The target is a MoaD/ThiS family protein from Pseudomonadota, with the sequence: MSGTIELRAFMGLTDVFKERQWTNPTFFPLDQEVTGAELMAQLDIPMARVEVIFINRLAIAADDAVIQPGDRVALVPPGVPGPHRYLLGFKNRKD

The starting binder is a 91-residue helical minibinder, with the sequence: MSEAERARRRAEIEELARRLIEHAALGVDIAMEPEAYPDRRRRFREGYALAREARRRARRETDPELKREYRAVLRIVRMLEEILRQAEAAQ

Structure prediction before any mutation:
Amino acid sequence: MSGTIELRAFMGLTDVFKERQWTNPTFFPLDQEVTGAELMAQLDIPMARVEVIFINRLAIAADDAVIQPGDRVALVPPGVPGPHRYLLGFKNRKD
Amino acid sequence: MSEAERARRRAEIEELARRLIEHAALGVDIAMEPEAYPDRRRRFREGYALAREARRRARRETDPELKREYRAVLRIVRMLEEILRQAEAAQ
């Protein structure tokens, strides 16, 4: 638990896990707090491929996410068009 | 159609989108921890039913502006359906 996150992919992102021969969910090494952008960089997945990160049942915009070791994390690609994104309950910062 | 009627219908579409997104988020939560949701089969059925209703409304809509709004809704529907399939497979 400590030093990893439980990482799950949804929709088209499952293909990335398959290509890497990862189980879904997989346990990914993480020993320090990271932002959503830092996590995606460590995963080598472009930010454009993720819209929402679920963290322990909280749905957060990928740009605003903060992930800690031990978190249960789900990556969800774009599927909510821009006019409806406010319905995800995200804080509007600077858009 | 009057501007007032179009606004009312747009509000209905927005409420539908809200419900679809809520079901999608619930589907992700259930997939991550299915044992916390003993009523998960009912929740899946409700999500699929809402998806079918959304597709039906989109097919019936004839106003060009509202049809454009429904195109956005249908993207949400496809997301919901795929998430529900994954959540069911995680059982």
């Amino acid at each position: 638990m400590s030093g990893t996150i439980e990482l799950r992919a949804f929709m088209g992102l499952t293909d990335v896990f398959k290509e890497r021969q990862w189980t879904n969910p997989t346990f990914f090494p993480l020993d320090q707090e990271v932002t959503g952008a830092e996590l995606m960089a460590q995963l080598d997945i472009p930010m454009a491929r993720v819209e929402v990160i679920f963290i322990n049942r909280l749905a957060i915009a990928a740009d605003d996410a903060v992930i800690q070791p031990g978190d249960r994390v789900a990556l969800v690609p774009p599927g909510v068009p821009g006019p409806h994104r406010y319905l995800l309950g995200f804080k509007n910062r600077k858009d | 159609m009057s501007e007032a009627e179009r606004a009312r219908r747009r509000a209905e579409i927005e409420e539908l989108a809200r419900r679809l997104i809520e079901h999608a988020a619930l589907g992700v939560d259930i997939a991550m921890e299915p044992e916390a949701y003993p009523d998960r089969r009912r929740r899946f059925r409700e999500g699929y039913a809402l998806a079918r209703e959304a597709r039906r409304r989109a097919r019936r809509e004839t106003d060009p502006e509202l049809k454009r709004e429904y195109r956005a809704v249908l993207r949400i529907v496809r997301m919901l359906e795929e998430i529900l399939r994954q959540a069911e497979a995680a059982q």

The site spans a sheet on the target, which exposes F10, F54, A74 and V76, and an adjoining loop and helix running from G79 to L88. Target R57 and R72 form a basic edge. Helix 1 of the binder lies across the site, the loop after it meets these arginines, and helix 3 reaches from target P81 to F10 and M11. All structures and binding effects described here come from computation and await experimental testing. Each design is compared with the parent sequence, meaning the best one found up to that point.

Carrying R to H at position 18, the binder is essentially unchanged in predicted binding relative to the parent sequence. Both side chains rest against target L87, which suggests that this contact does not require arginine. A salt bridge also appears between binder E35 and target R72, without evident benefit, and the mutation is not retained.

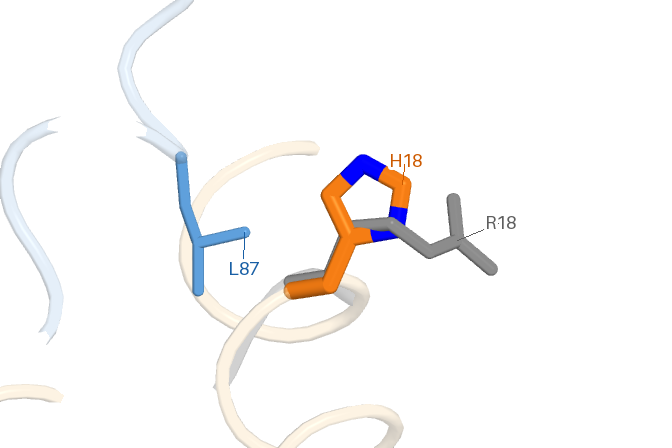
R to H at binder position 18 beside target L87, with the old side chain in gray, the new one in orange and the target in blue. These views use one predicted model apiece and draw its polar contacts as dashes; a bond that most other predictions lack is treated as absent in the text.

Mutation of Q to K at position 86 leads to a large loss of predicted affinity. In helix 3, the glutamine hydrogen bonds to the backbone of target A9 and M11 and lies against F10. The lysine variant cannot be placed reliably on the target. An amide can both donate and accept hydrogen bonds, whereas lysine only donates, which may make it a poor partner for this backbone. Q86 stays.

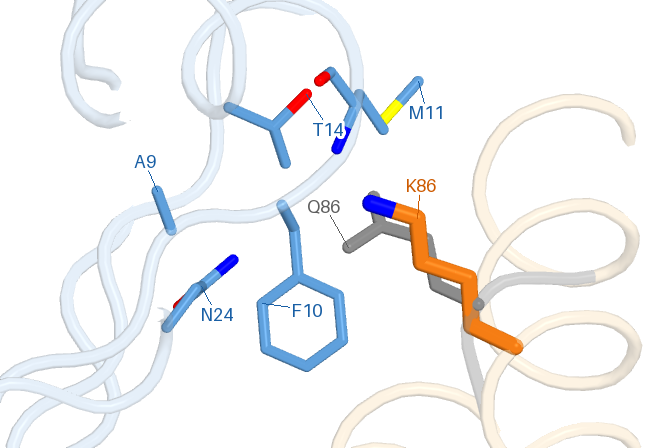
Q to K at binder position 86, with target A9, F10, M11, T14 and N24.

Should E to I be introduced at position 14, recognition of the target is expected to continue much as before. The glutamate hydrogen bonds to target H84 and Y86, while isoleucine only grazes Y86 and L87, and binder A17 loses its contact with target H84. These interactions early in helix 1 therefore seem to contribute little. The parent sequence stands.

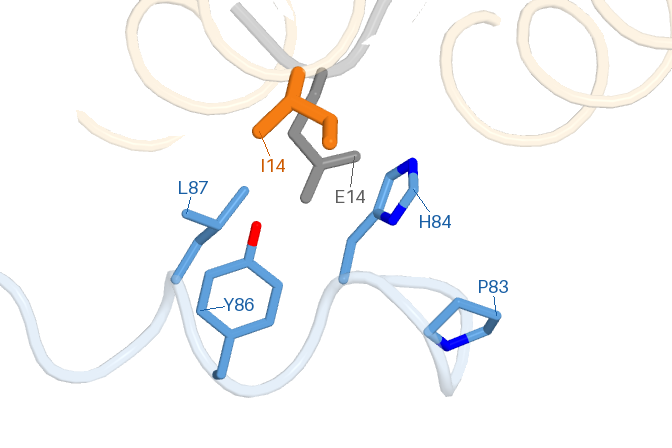
E to I at binder position 14, near target H84, Y86 and L87.

The variant with M to L at position 79 is predicted to bind the target less well. Methionine reaches from helix 3 to target M11, G79 and V80, but here leucine keeps only M11. Binder I83 also parts from target F10 and M11, and binder I21 from target V80. The branched side chain may disturb the surrounding packing, and M79 is kept.

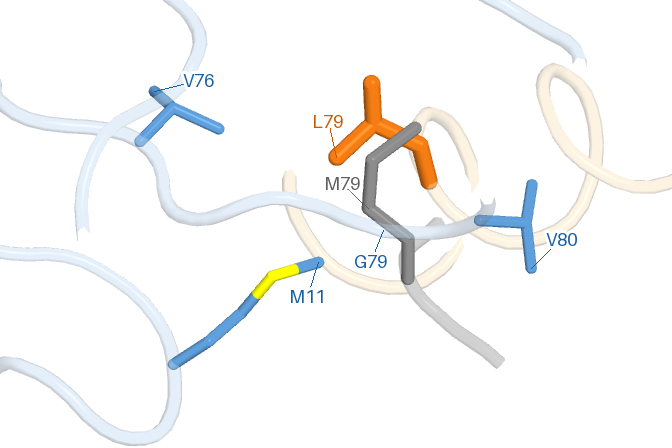
M to L at binder position 79, among target M11, V76, G79 and V80.

With A to Y at position 24, the binder is improved in modelled binding over the parent sequence. Alanine makes no lasting contact from this point on helix 1, whereas tyrosine meets target F54, V76 and L88. The ring probably fills a hydrophobic space between the target's sheet and helix that a methyl group cannot reach. Y24 is carried forward.

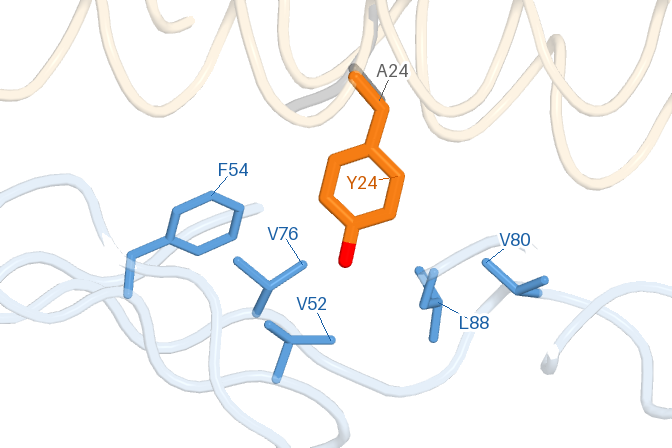
A to Y at binder position 24, facing target F54, V76, V80 and L88.

Changing M to Y at position 32 brings a steep fall in predicted affinity. The methionine fits against target R72, V73 and A74, and its backbone hydrogen bonds to R72. No dependable bound arrangement emerges for tyrosine, perhaps because a rigid ring cannot follow the strand as a flexible chain does. The mutation is discarded.

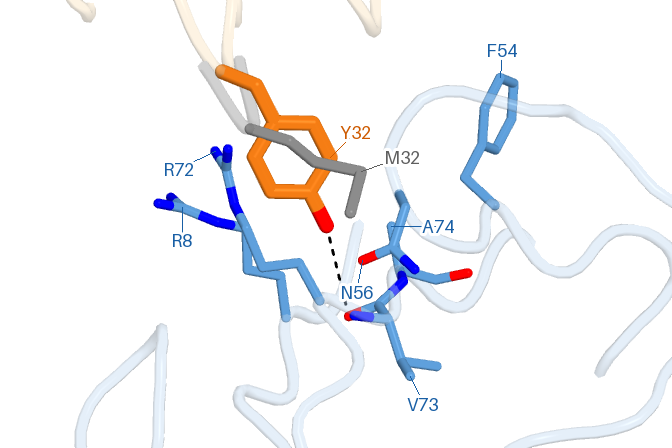
M to Y at binder position 32, with target F54, R72, V73 and A74.

If Q to I is introduced at position 86, modelled recognition deteriorates sharply. Isoleucine has no polar group to replace the glutamine's hydrogen bonds to the backbone of target A9 and M11, and the binder's placement becomes uncertain. Together with the lysine result, this suggests that neither charge nor hydrophobic bulk substitutes for the amide, which is retained.

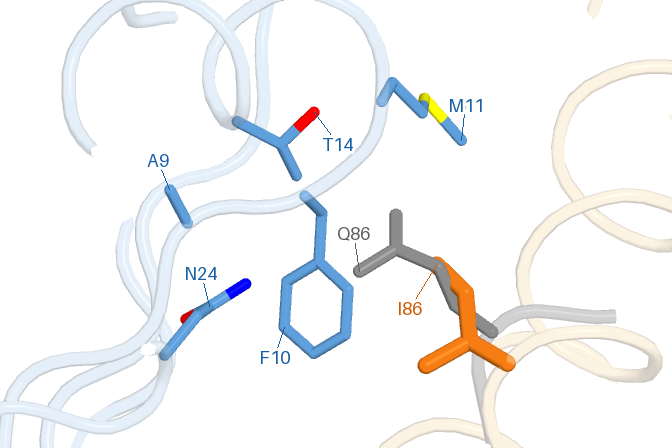
Q to I at binder position 86, beside target A9, F10 and M11.

The design combining E to R at position 14 with E to D at position 33 is expected to bind more weakly. Arginine gives up the hydrogen bonds to target H84 and Y86 and only brushes H84 and L87. The aspartate preserves the binder loop's salt bridges to target R57 and R72. Either the charge reversal or the shorter acid could be responsible, and neither is adopted.

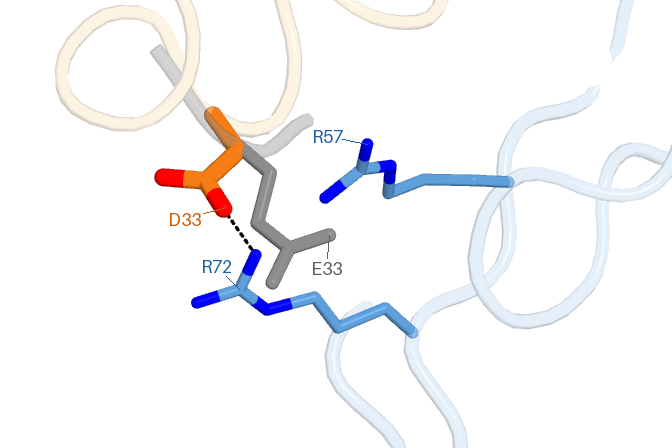
E to D at binder position 33, with target R57 and R72.

Carrying I to R at position 76, the binder is severely impaired in predicted binding. Isoleucine sits against the rings of target P81 and H84, whereas the arginine variant has no well-defined bound position. A long, charged side chain is probably hard to accommodate in this close packing, so I76 remains.

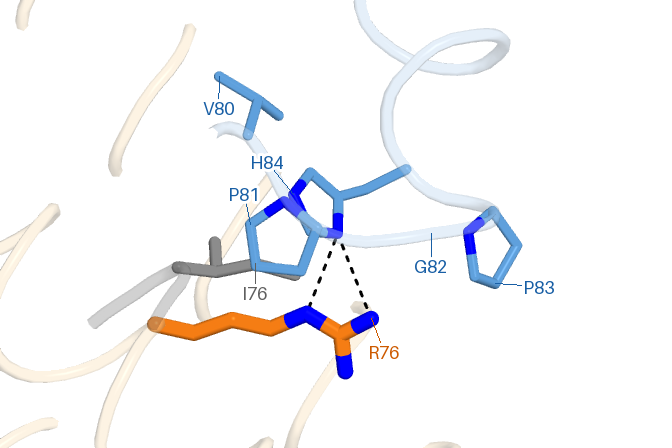
I to R at binder position 76, alongside target V80 through H84.

Mutation of A to S at position 31 leaves predicted affinity roughly level with the parent sequence. Both residues touch target F10 and hydrogen bond through the backbone to target R8. A similarly small side chain apparently preserves this geometry while its hydroxyl adds nothing, and alanine stays.

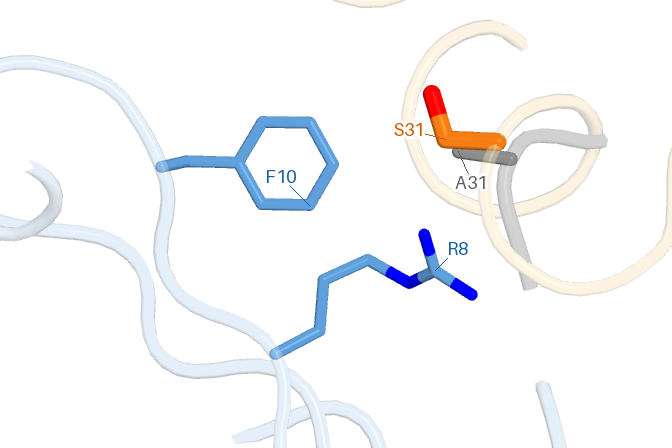
A to S at binder position 31, next to target R8 and F10.

Should E to D at position 14 be paired with M to L at position 32, recognition is predicted to deteriorate greatly. Aspartate loses the hydrogen bonds to target H84 and Y86 and scarcely reaches H84. Leucine keeps the backbone bond to target R72 and the packing with R72 and A74, but loses V73. The earlier tolerance of isoleucine at position 14 points toward position 32, although the effects are not separated. Both mutations are dropped.

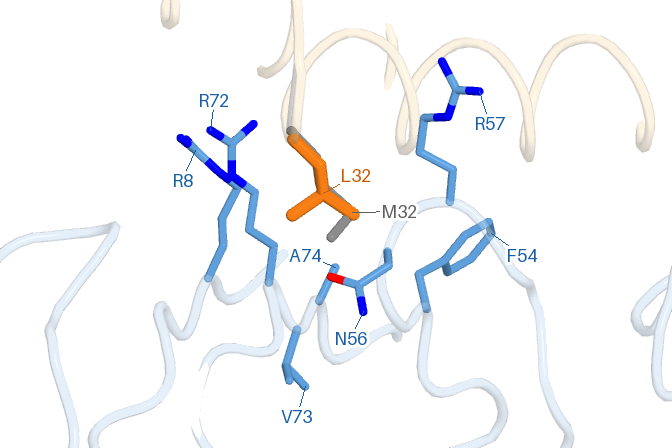
M to L at binder position 32, with target F54, R72, V73 and A74.

The variant with A to V at position 25 is predicted to bind the target better. Valine contacts target F54 as alanine does, and the neighbouring binder Y24 now also reaches target V80. The extra methyl groups plausibly tighten the fit over this hydrophobic patch. This design becomes the parent sequence.

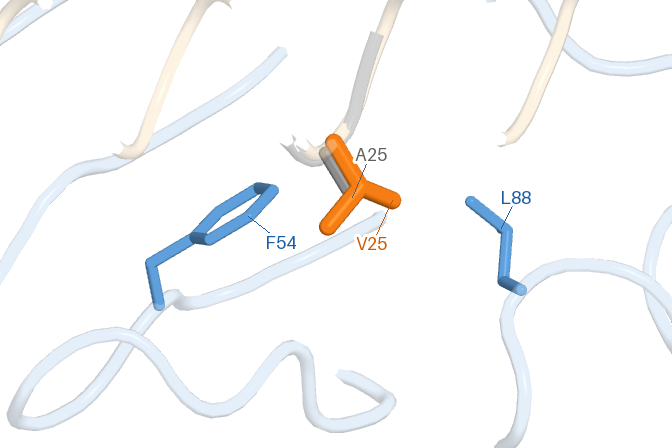
A to V at binder position 25, beside target F54 and L88.

With D to L at position 29, the binder is improved in computed binding. The aspartate lies against target R57 without forming a salt bridge. Leucine maintains that contact and adds target F54, so the gain probably comes from placing a nonpolar group, in place of a carboxylate, beside the aromatic ring. L29 joins Y24 and V25 in the parent sequence.

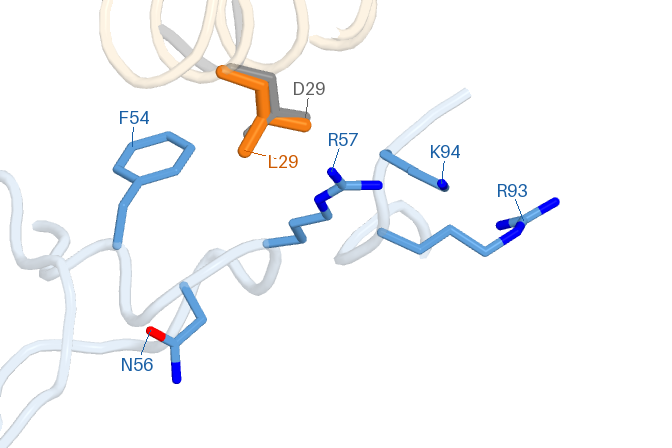
D to L at binder position 29, near target F54, N56 and R57.

Combining V to W at position 25 with M to L at position 79 produces a large loss of predicted affinity. Tryptophan adds target L88 to the valine's contacts with F54 and A59, while binder Y24 loses target L88 and gains M11. Leucine this time touches target M11, G79 and V80. Further away, binder M32 leaves target V73, and binder Q86 loses its bond to target A9. The indole may crowd Y24, but leucine at 79 is already unfavourable alone, so the cause is unresolved. Neither mutation is kept.

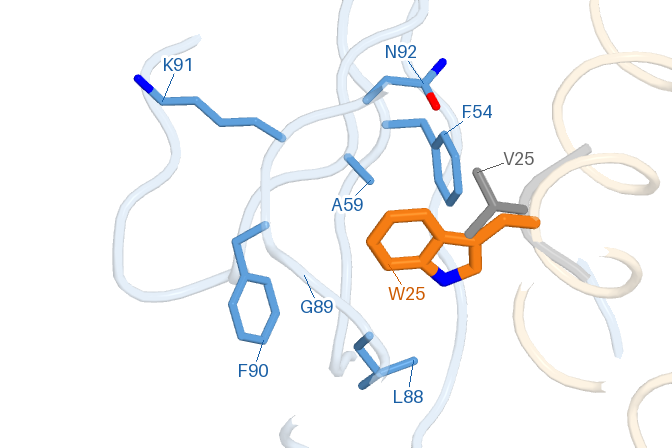
V to W at binder position 25, with target F54, A59 and L88.

If I to L is introduced at position 21, predicted recognition continues largely unaltered. Both isomers contact target L87 and L88. Leucine also reaches target V80, as binder M79 now does, while binder Q86 loses its bond to target A9. Either aliphatic shape appears adequate, and I21 stays.

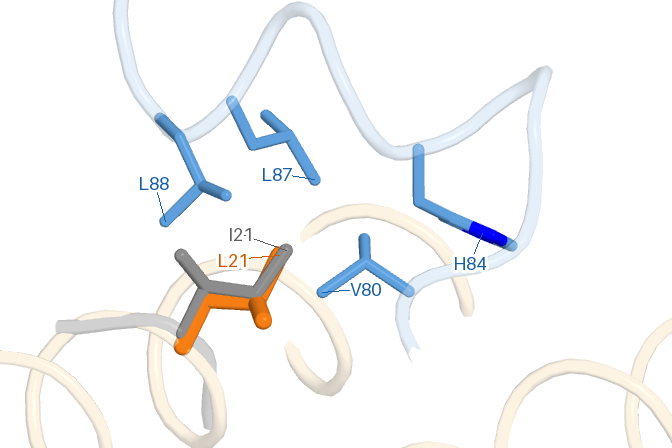
I to L at binder position 21, among target V80, H84, L87 and L88.

The variant with Y to A at position 24 is expected to bind far worse. This reversion removes the ring's contacts with target F54, V76, V80 and L88, and a new contact between binder M79 and target V80 does not compensate. The tyrosine thus seems to remain central even with V25 and L29 present, and it is retained.

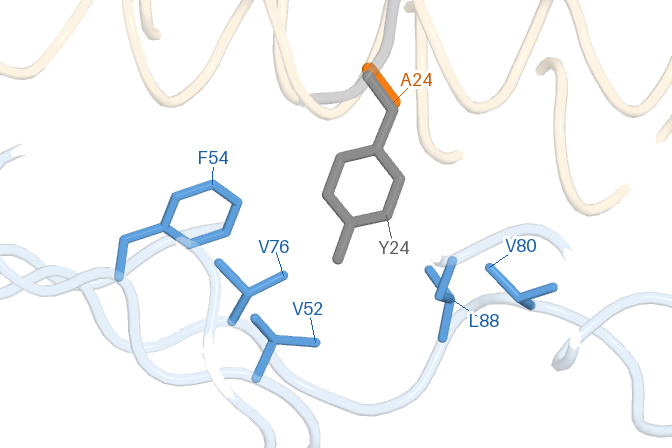
Y to A at binder position 24, facing target F54, V76, V80 and L88.

Carrying E to R at position 14 and L to P at position 26, the binder is strongly impaired in modelled binding. Arginine trades the hydrogen bonds to target H84 and Y86 for a glancing contact with H84, and neither residue at 26 engages the target steadily. Binder I21, V28 and M79 gain contacts with target H84, V76 and V80, respectively, so contacts explain the result poorly. Proline lacks a backbone NH and may distort helix 1, although its effect is not isolated. The parent sequence stands.

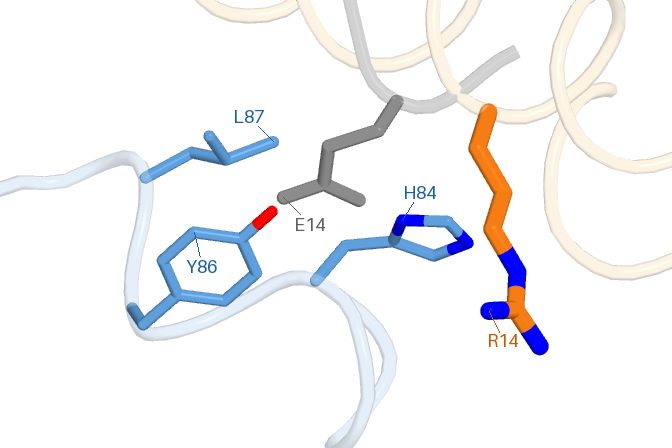
E to R at binder position 14, near target H84, Y86 and L87.

Combining V to K at position 25 with A to Q at position 72 yields a gain in predicted affinity. Lysine retains the packing against target F54 and A59 and adds a hydrogen bond to the backbone of L88. In helix 3, glutamine extends the alanine's contact with target P81 to P83. Binder Q86 loses its bond to target A9 but keeps that to M11. Either longer side chain could account for the gain, and both are carried forward.

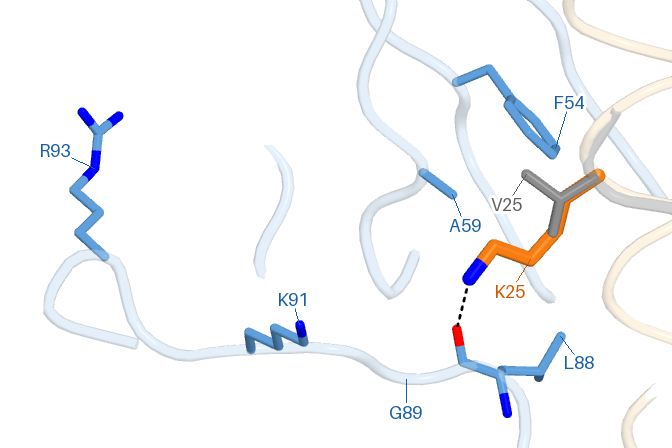
V to K at binder position 25, with target F54, A59, L88 and G89.

This design is the best overall, and its sequence is: MSEAERARRRAEIEELARRLIEHYKLGVLIAMEPEAYPDRRRRFREGYALAREARRRARRETDPELKREYRQVLRIVRMLEEILRQAEAAQ

It differs from the start by A to Y at position 24, A to K at position 25, D to L at position 29 and A to Q at position 72. Its predicted binding is far better, and its interface is modelled with confidence.

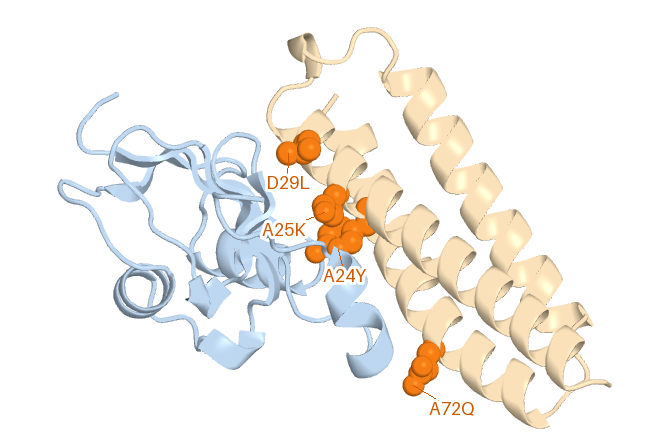
The final complex, with the target in pale blue, the binder in pale orange and the side chains that differ from the start as orange spheres.

The predictions favour a binder that covers the hydrophobic surface around target F54, V76 and L88. On helix 1, this means an aromatic ring at position 24, aliphatic residues at 21 and 29, a small residue at 31 and a flexible methionine at 32. Position 25 suits valine, or lysine when accompanied by glutamine at 72, and glutamate at 33 complements target R57 and R72. On helix 3, the favoured residues are isoleucine at 76, methionine at 79 and glutamine at 86, whose amide engages the target backbone. Binder positions 14 and 18 allow some variation. The same predictions argue against tyrosine at 32, arginine at 76, leucine at 79 and loss of the ring at 24 or the amide at 86. Less certainly, since each appears only with a second mutation, they also disfavour tryptophan at 25 and proline within helix 1.